The target is a TfoX N-terminal domain-containing protein from Bacteroidota, possibly a single domain of it, and the starting design is an 82-residue helical minibinder.

Target sequence: MTKAEEFFIQLTSEIPEVERGKMFGSLCMKTPNGKSAAMFWKDNIVVKLSKELSEEALSLEGTKLFEPMEGKPMKEWVQIPFKHKDKWKKFAIISVASVQILKKKVQGKKKK

Starting design: SMSVAERVEEIRRLVREDRDDEAMEAIKDLVGLRLSRAELARAIALLREVAFDVDDHQDDVFQAMVDAMARFRERYERRRRQ

Folding the sequences together gives this model.
């Protein structure tokens, strides 16, 4: 376990209303509505941000759009290296708040 | 029993119908199968085609597919070393 992974785990415990999950054998933060707000990826945090906040985060050295499959970046997801760990909590909290207000698509299911 | 190709086509259909939770379960089922080395390579190639067309708003499904391909690639390489 790297120091970055340890920091991410501690961060997960400090942010209210998130649950620890796993993806790719790596950690993620899940909100009560079932959405992922943050993921741990190769000593980076990956968070979902608005366009304005993405531009702010992308100004940090080494930060880029999350692109787990070559040629298809995820437009609202930003990958932030561990050297900016002092910014991780801020962006994670913002992502959690943003993801929580996303409406679940309840597909007109459920009648009697 | 369903082939890899049939299973990936089911995943594609579920994705196109915005049935994301069902698509993620189908991906999980596929990952859980015992697959030959040839079937692993086939699954990677077919999933990649589906993943490339996933809508920008289906983040969870896209991530699940990329994770599945990575898992299959690891299994494929492990069998090659034997």
């Amino acid at each position: 376990m790297t120091k970055a992974e340890e920091f991410f785990i501690q961060l997960t415990s400090e942010i209210p209303e998130v649950e620890r999950g796993k993806m790719f054998g790596s950690l993620c933060m899940k909100t009560p509505n079932g959405k992922s707000a943050a993921m741990f990826w190769k000593d980076n945090i990956v968070v979902k941000l608005s366009k304005e906040l993405s531009e702010e985060a992308l100004s940090l050295e080494g930060t880029k759009l999350f692109e787990p499959m070559e040629g298809k970046p995820m437009k609202e997801w930003v990958q932030i290296p561990f050297k900016h760990k002092d910014k991780w909590k801020k962006f994670a909290i913002i992502s959690v708040a943003s993801v929580q207000i996303l409406k679940k698509k309840v597909q007109g299911k459920k009648k009697k | 029993s369903m082939s890899v190709a049939e299973r990936v086509e089911e995943i594609r259909r579920l994705v196109r119908e915005d049935r994301d939770d069902e698509a993620m379960e189908a991906i999980k089922d596929l990952v859980g199968l015992r697959l030959s080395r040839a079937e692993l390579a086939r699954a990677i190639a077919l999933l990649r085609e589906v993943a490339f067309d996933v809508d920008d708003h289906q983040d969870d499904v896209f991530q699940a597919m990329v994770d599945a391909m990575a898992r299959f690639r690891e299994r494929y390489e492990r069998r090659r070393r034997q």

The binder meets the target through helix 3, helix 4 and the loop between them. On helix 4, Phe62, Gln63, Val66 and Asp67 lie across a largely nonpolar patch formed by target Met23, Phe24, Pro68, Met69 and Met74. Binder Ala51, Phe52 and Val54 sit along the target loop bearing Met69 and Lys72, while binder Asp56 and Asp59 form salt bridges with target Lys75 and Lys48, respectively.

All structures and binding outcomes here are computed predictions, not measurements. Each mutant is made from the baseline, the best design so far, and compared with it.

## Mutant 1: positions 52 and 56

This mutant changes phenylalanine 52 to tyrosine and aspartate 56 to lysine. Phe52, on helix 3, rests against target Met69 and Lys72, and the loop residue Asp56 pairs with target Lys75. With both mutations in place, the target is predicted to be engaged far more weakly than by the baseline. No reliable bound arrangement emerges. Lys56 may repel the lysine that aspartate attracted, but the two mutations cannot be separated.

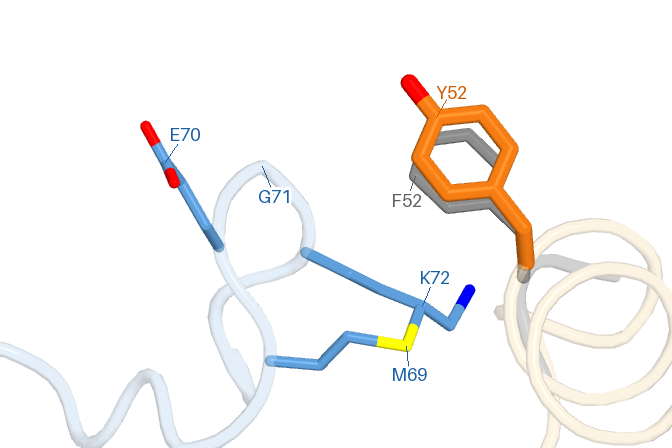
Phenylalanine 52 to tyrosine, overlaid on the baseline pose near target Met69, Glu70, Gly71 and Lys72, with the old side chain gray, the new one orange and target residues blue. Here and below, any dashes link polar atoms that lie close in one sampled model; the discussion ignores those that don't recur across predictions.

## Mutant 2: positions 46 and 63

The mutations are leucine 46 to glutamate and glutamine 63 to methionine. Leu46, on helix 3, has no consistent target contact, whereas Gln63 touches target Met23 and Met74. The pair greatly strengthens predicted binding and becomes the baseline. Glu46 also stays clear of the target, but Met63 reaches target Phe24, Met39, Met74 and Trp77. A flexible nonpolar chain plausibly suits this pocket better than an amide, although this mutant alone cannot assign the credit.

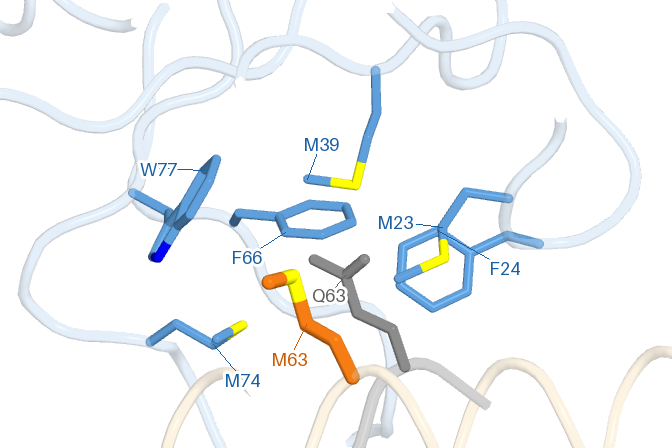
Glutamine 63 to methionine, with target Met23, Phe24, Met39, Phe66, Met74 and Trp77.

## Mutant 3: position 59

The mutation is aspartate 59 to glutamate, on helix 4. Asp59 pairs with target Lys48, hydrogen-bonds to Trp77 and lies near the like-charged Glu76. Computed affinity goes down. Glu59 keeps both bonds and adds packing against target Met74 and Trp77, but the binder shifts. The extra methylene may preserve these bonds only at a cost to the fit elsewhere.

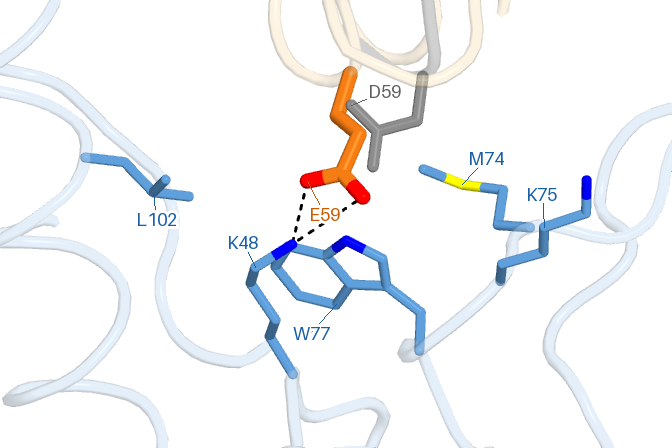
Aspartate 59 to glutamate, with target Lys48, Met74, Lys75, Trp77 and Leu102.

## Mutant 4: position 69

This mutant changes binder methionine 69 to arginine. The helix 4 methionine only grazes the target's own Met69. The variant shows much poorer predicted binding, and no dependable pose is found. So light a contact does not explain the loss, though a positive charge may be poorly tolerated beside the nonpolar patch.

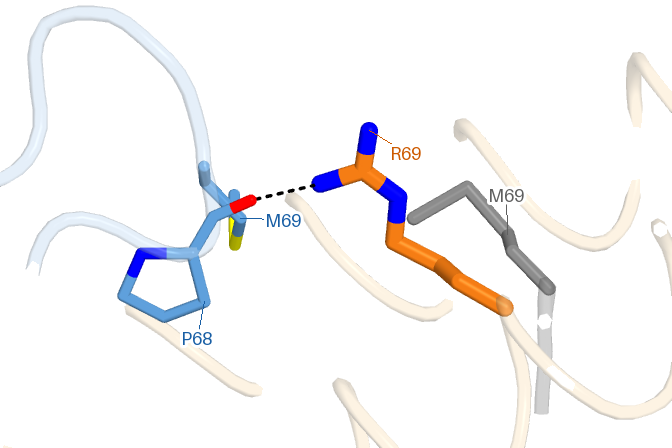
Binder methionine 69 to arginine, with target Pro68 and Met69.

## Mutant 5: positions 51 and 52

The mutations are alanine 51 to glutamate and phenylalanine 52 to valine. Both original residues lean on target Met69, and Phe52 makes a backbone hydrogen bond to target Lys72. Together the changes likely make a much looser binder. Neither new residue holds a target contact, and the binder moves. Backbone bonds to target Lys72 pass from binder positions 52 and 54 to Arg48 and Val50, and Asp56 loses its salt bridge. Uncovering target Met69 may let helix 3 slip, with either mutation possibly responsible.

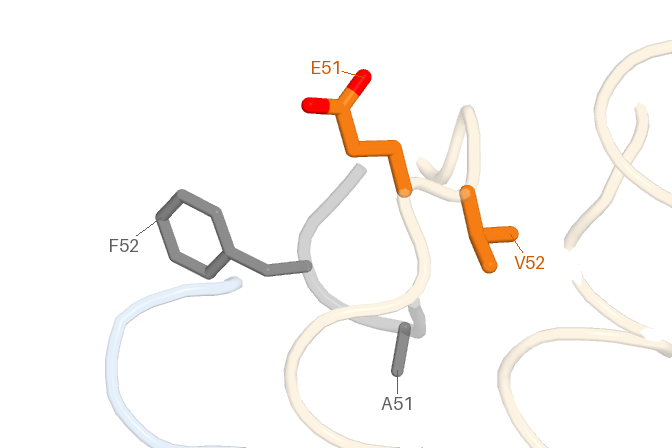
Alanine 51 to glutamate and phenylalanine 52 to valine, with the baseline overlaid on the mutant pose and no target residue near enough to draw.

## Mutant 6: position 63

The mutation is methionine 63 to valine, at the residue that contacts target Phe24, Met39, Met74 and Trp77. Predicted affinity is diminished relative to the baseline. In a shifted pose, Val63 touches target Met23, Phe24 and Met74 but misses Met39 and Trp77. Nonpolar character alone seems insufficient, as the short, branched chain lacks methionine's reach.

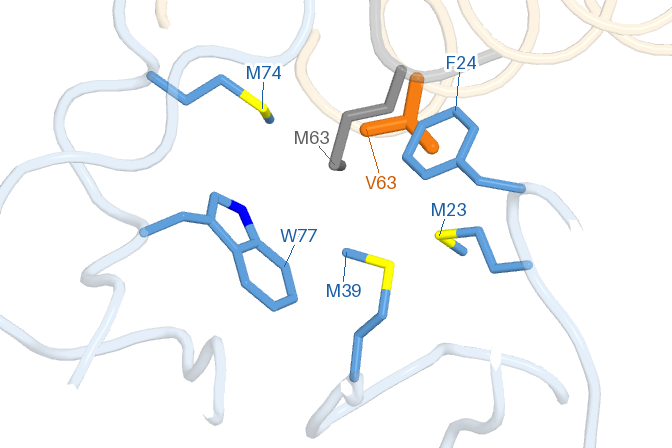
Methionine 63 to valine, with target Met23, Phe24, Met39, Met74 and Trp77.

## Mutant 7: position 53

This mutant changes aspartate 53 to glutamate, at the end of helix 3, where the aspartate just brushes target Lys72. With glutamate in place, the target is predicted to be engaged about as well as by the baseline, which is kept. Glu53 has no lasting target contact, consistent with a peripheral position. A salt bridge appears between binder Asp18 and target Lys105 without evident benefit.

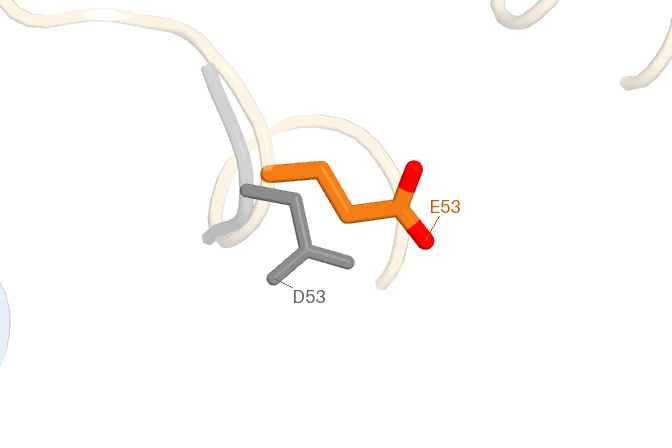
Aspartate 53 to glutamate, with the baseline overlaid on the mutant pose and no target residue within drawing range.

## Mutant 8: position 62

The mutation is phenylalanine 62 to isoleucine. The ring lies against target Pro68, Met69, Lys72 and Met74. The change leaves predicted binding essentially unaltered and is not adopted. Ile62 retains only target Met74, and the binder repositions. Target Phe24 now meets binder Ile27, Lys28 and Val31 instead of Met63 and Val66, while binder Phe52 leaves target Met69. The new packing may offset what is lost.

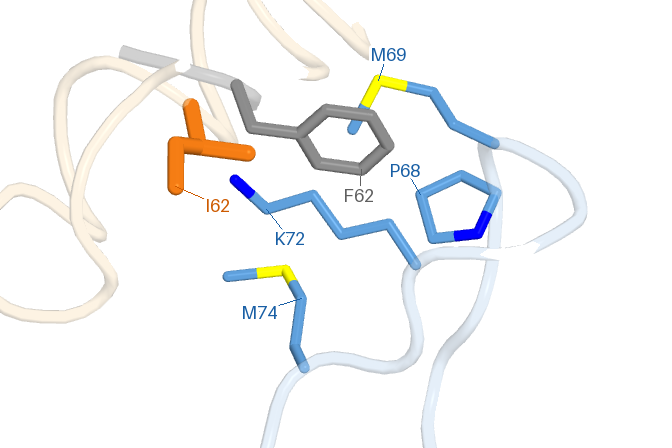
Phenylalanine 62 to isoleucine, with target Pro68, Met69, Lys72 and Met74.

## Mutant 9: position 60

The mutation is aspartate 60 to glutamate, on helix 4, where the baseline forms a salt bridge with target Lys35. Computed affinity stays about level, and the baseline stands. Glu60 makes the same bridge, probably because a flexible lysine on a loop can accommodate either acid.

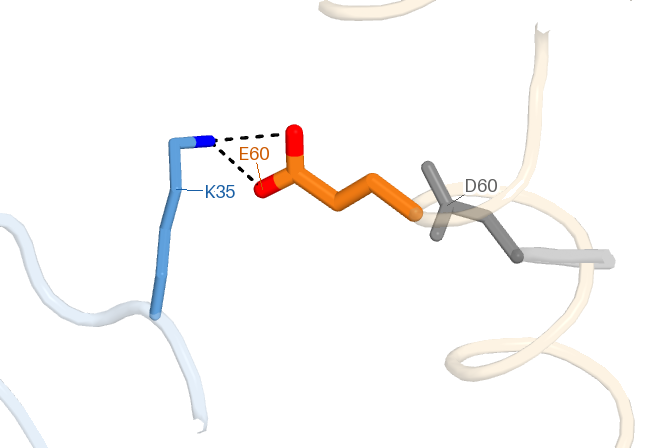
Aspartate 60 to glutamate, with target Lys35.

## Mutant 10: position 70

This mutant changes alanine 70 to isoleucine, farther along helix 4, where the alanine touches target Phe24. The variant shows better predicted binding and becomes the baseline. Ile70 has the same partner, while binder Met63 loses its contact with target Met39. The larger nonpolar side chain probably covers more of the Phe24 ring.

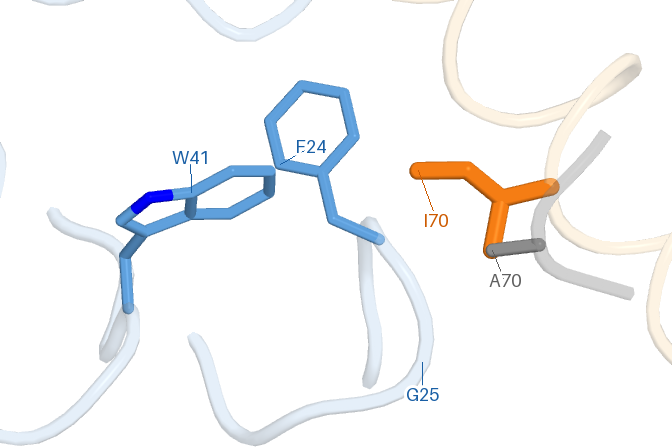
Alanine 70 to isoleucine, with target Phe24, Gly25 and Trp41.

## Mutant 11: position 59

The mutation is aspartate 59 to tyrosine. In this baseline, Asp59 bonds to target Lys48 and Trp77, touches Met74 and sits near Glu76. Tyrosine likely makes the binder far looser, and no trustworthy pose results. It cannot form the salt bridge, and its ring may crowd a site where even glutamate is unfavorable.

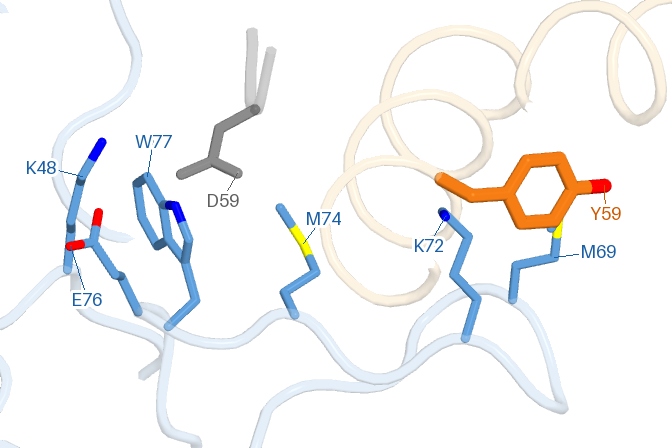
Aspartate 59 to tyrosine, overlaid on the baseline pose with target Lys48, Met69, Lys72, Met74, Glu76 and Trp77.

## Mutant 12: positions 52 and 54

The mutations are phenylalanine 52 to histidine and valine 54 to threonine. Both original residues make backbone hydrogen bonds to target Lys72, and Phe52 also touches target Met69. Predicted affinity is roughly retained, and the baseline is kept. His52 and Thr54 preserve all these contacts. Backbone bonds can survive side-chain changes, and histidine's flat ring apparently substitutes for phenylalanine's.

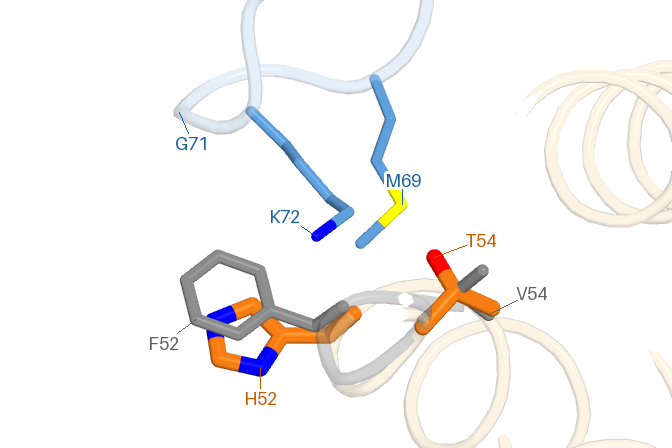
Phenylalanine 52 to histidine and valine 54 to threonine, with target Met69, Gly71 and Lys72.

## Mutant 13: position 18

This mutant changes aspartate 18 to isoleucine, in a binder loop with no regular target contact. With isoleucine in place, the target is predicted to be engaged far less well than by the baseline. The pose moves, Ile18 skims target Gln107, Gly108 and Lys109, and binder Met63 gains target Phe66. These contacts do not explain the loss, though the acid may support the loop's shape or attract the target's lysine-rich tail.

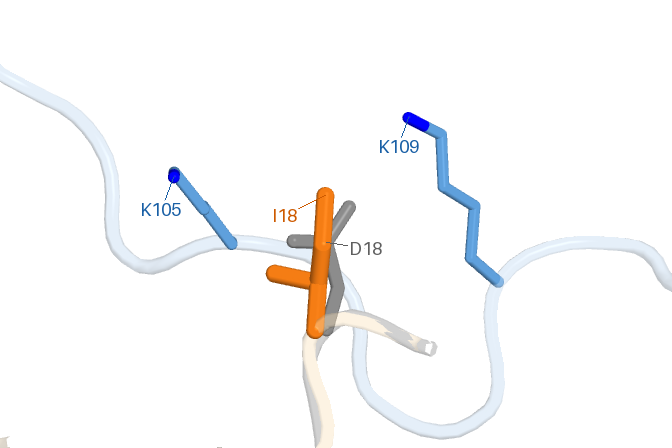
Aspartate 18 to isoleucine, with the baseline overlaid on the mutant pose near target Lys105 and Lys109.

## Mutant 14: positions 52 and 63

The mutations are phenylalanine 52 to arginine and methionine 63 to glutamine. Phe52 contacts target Met69 and Lys72, and Met63 contacts target Phe24, Met74 and Trp77. The pair greatly weakens predicted binding. In a shifted pose, Arg52 keeps the backbone bond but leaves target Met69, Gln63 touches only target Met23 and Met74, and binder Asp59 loses target Met74. Both sites give up nonpolar packing, so either could contribute.

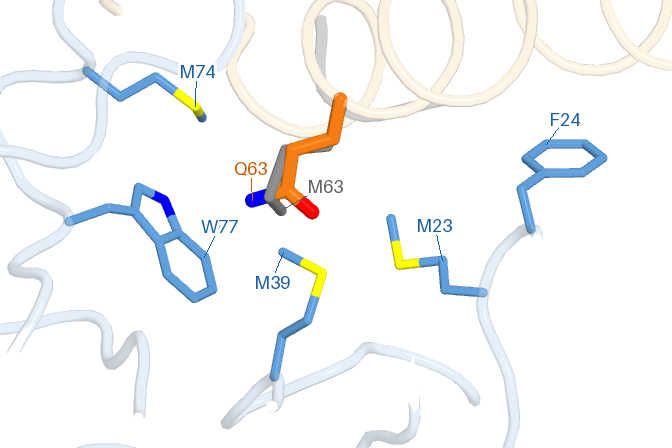
Methionine 63 to glutamine, with target Met23, Phe24, Met39, Met74 and Trp77.

## Mutant 15: position 63

Here the only mutation is methionine 63 to glutamine, replacing the side chain that meets target Phe24, Met74 and Trp77. Computed affinity drops sharply. Gln63 touches only target Met23, suggesting that the amide fails to settle into the pocket. This reversal supports Met63 as the main source of the gain in mutant 2, and shows that mutant 14 need not owe its loss to Arg52.

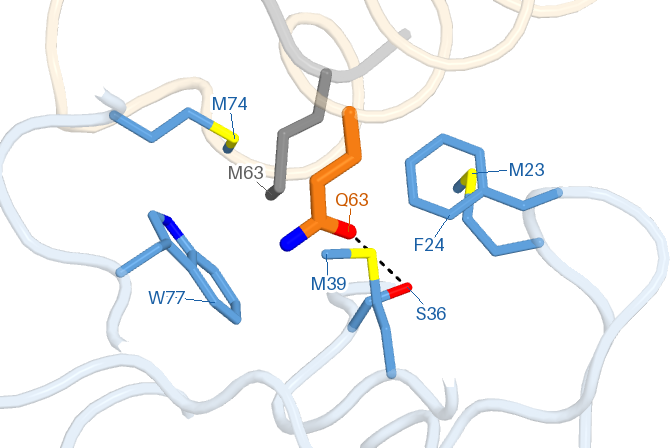
Methionine 63 to glutamine, with target Met23, Phe24, Ser36, Met39, Met74 and Trp77.

## Mutant 16: position 71

This mutant changes arginine 71 to tyrosine, on helix 4, where the arginine makes glancing contact with target Lys22. The variant shows far poorer predicted binding. The binder shifts so that Tyr71, Ile27, Lys28 and Val31 meet target Phe24, while Met63, Val66 and Ile70 lose it. The new ring may compete for Phe24 and displace better packing, although mutant 8 tolerates a similar rearrangement.

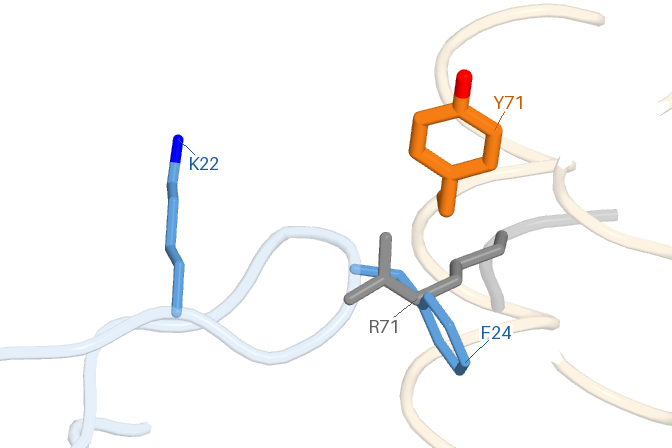
Arginine 71 to tyrosine, with target Lys22 and Phe24.

## Mutant 17: positions 59 and 63

The mutations are aspartate 59 to glutamate and methionine 63 to glutamate. Asp59 bonds to target Lys48 and Trp77, and Met63 lies among target Phe24, Met74 and Trp77. Together they likely make a much looser binder. Glu59 keeps both bonds, Glu63 touches target Met23, Phe24 and Met74, and binder Phe52 gains target Gly71. Placing a charge in the nonpolar pocket is probably costly, but Glu59 is unfavorable alone and may share the responsibility.

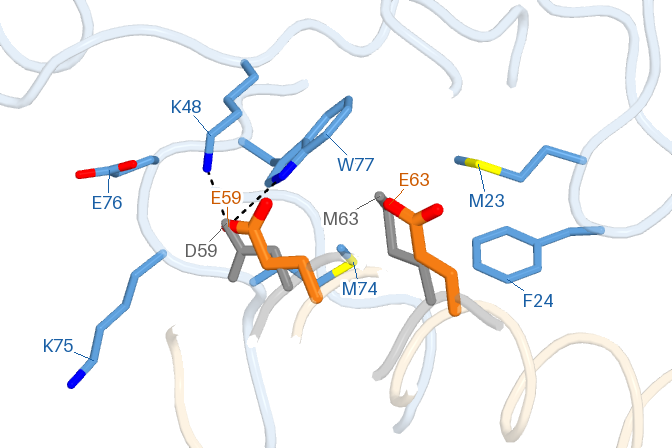
Aspartate 59 to glutamate and methionine 63 to glutamate, with target Met23, Phe24, Lys48, Met74, Lys75, Glu76 and Trp77.

## Mutant 18: position 62

The mutation is phenylalanine 62 to methionine, replacing the ring that spans target Pro68, Met69, Lys72 and Met74. Predicted affinity is diminished relative to the baseline. Met62 loses target Pro68, binder Asp59 loses target Met74, and binder Met63 gains target Met39 and Phe66. Methionine may fill this site less completely than the ring, without the compensating repositioning seen for isoleucine.

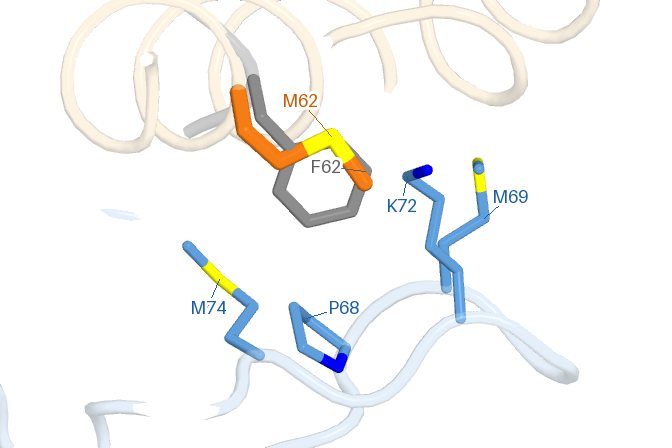
Phenylalanine 62 to methionine, with target Pro68, Met69, Lys72 and Met74.

## The final design and the target's preferences

The best design is mutant 10, which carries leucine 46 to glutamate, glutamine 63 to methionine and alanine 70 to isoleucine. Its interface is modelled with confidence, and it is predicted to bind far better than the starting design.

Final design: SMSVAERVEEIRRLVREDRDDEAMEAIKDLVGLRLSRAELARAIAELREVAFDVDDHQDDVFMAMVDAMIRFRERYERRRRQ

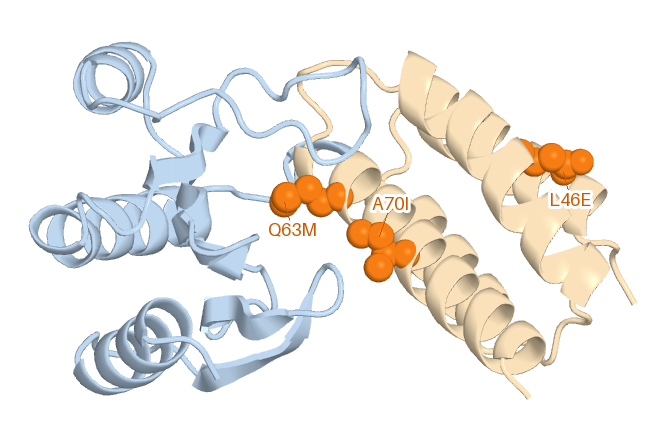
The final complex, with the target pale blue, the binder pale orange and side chains that differ from the start shown as orange spheres.

The predictions favor a nonpolar face on binder helix 4. Position 63 does best with long, flexible methionine against target Phe24, Met74 and Trp77, and position 70 prefers isoleucine to alanine beside target Phe24, which binder Val66 and Asp67 also contact. Phenylalanine at 62 makes the broadest contact with the neighboring target loop, though isoleucine is tolerated in another pose. On helix 3, Ala51 and a ring at 52, phenylalanine or histidine, cover target Met69, while positions 52 and 54 make backbone bonds to target Lys72.

Around this core, the predictions favor acids facing the target's lysines. Position 59 needs the short aspartate for target Lys48 and Trp77, whereas position 60 accepts either acid for target Lys35. Binder Asp56 and Asp21 pair with target Lys75 and Lys104, though neither is tested alone.

The predictions disfavor short or polar side chains at 63, larger ones at 59, methionine at 62, and the combined changes at 51 and 52 that uncover target Met69. They also disfavor isoleucine at 18, arginine at 69 and tyrosine at 71, so a binder position with little target contact is not necessarily free to change.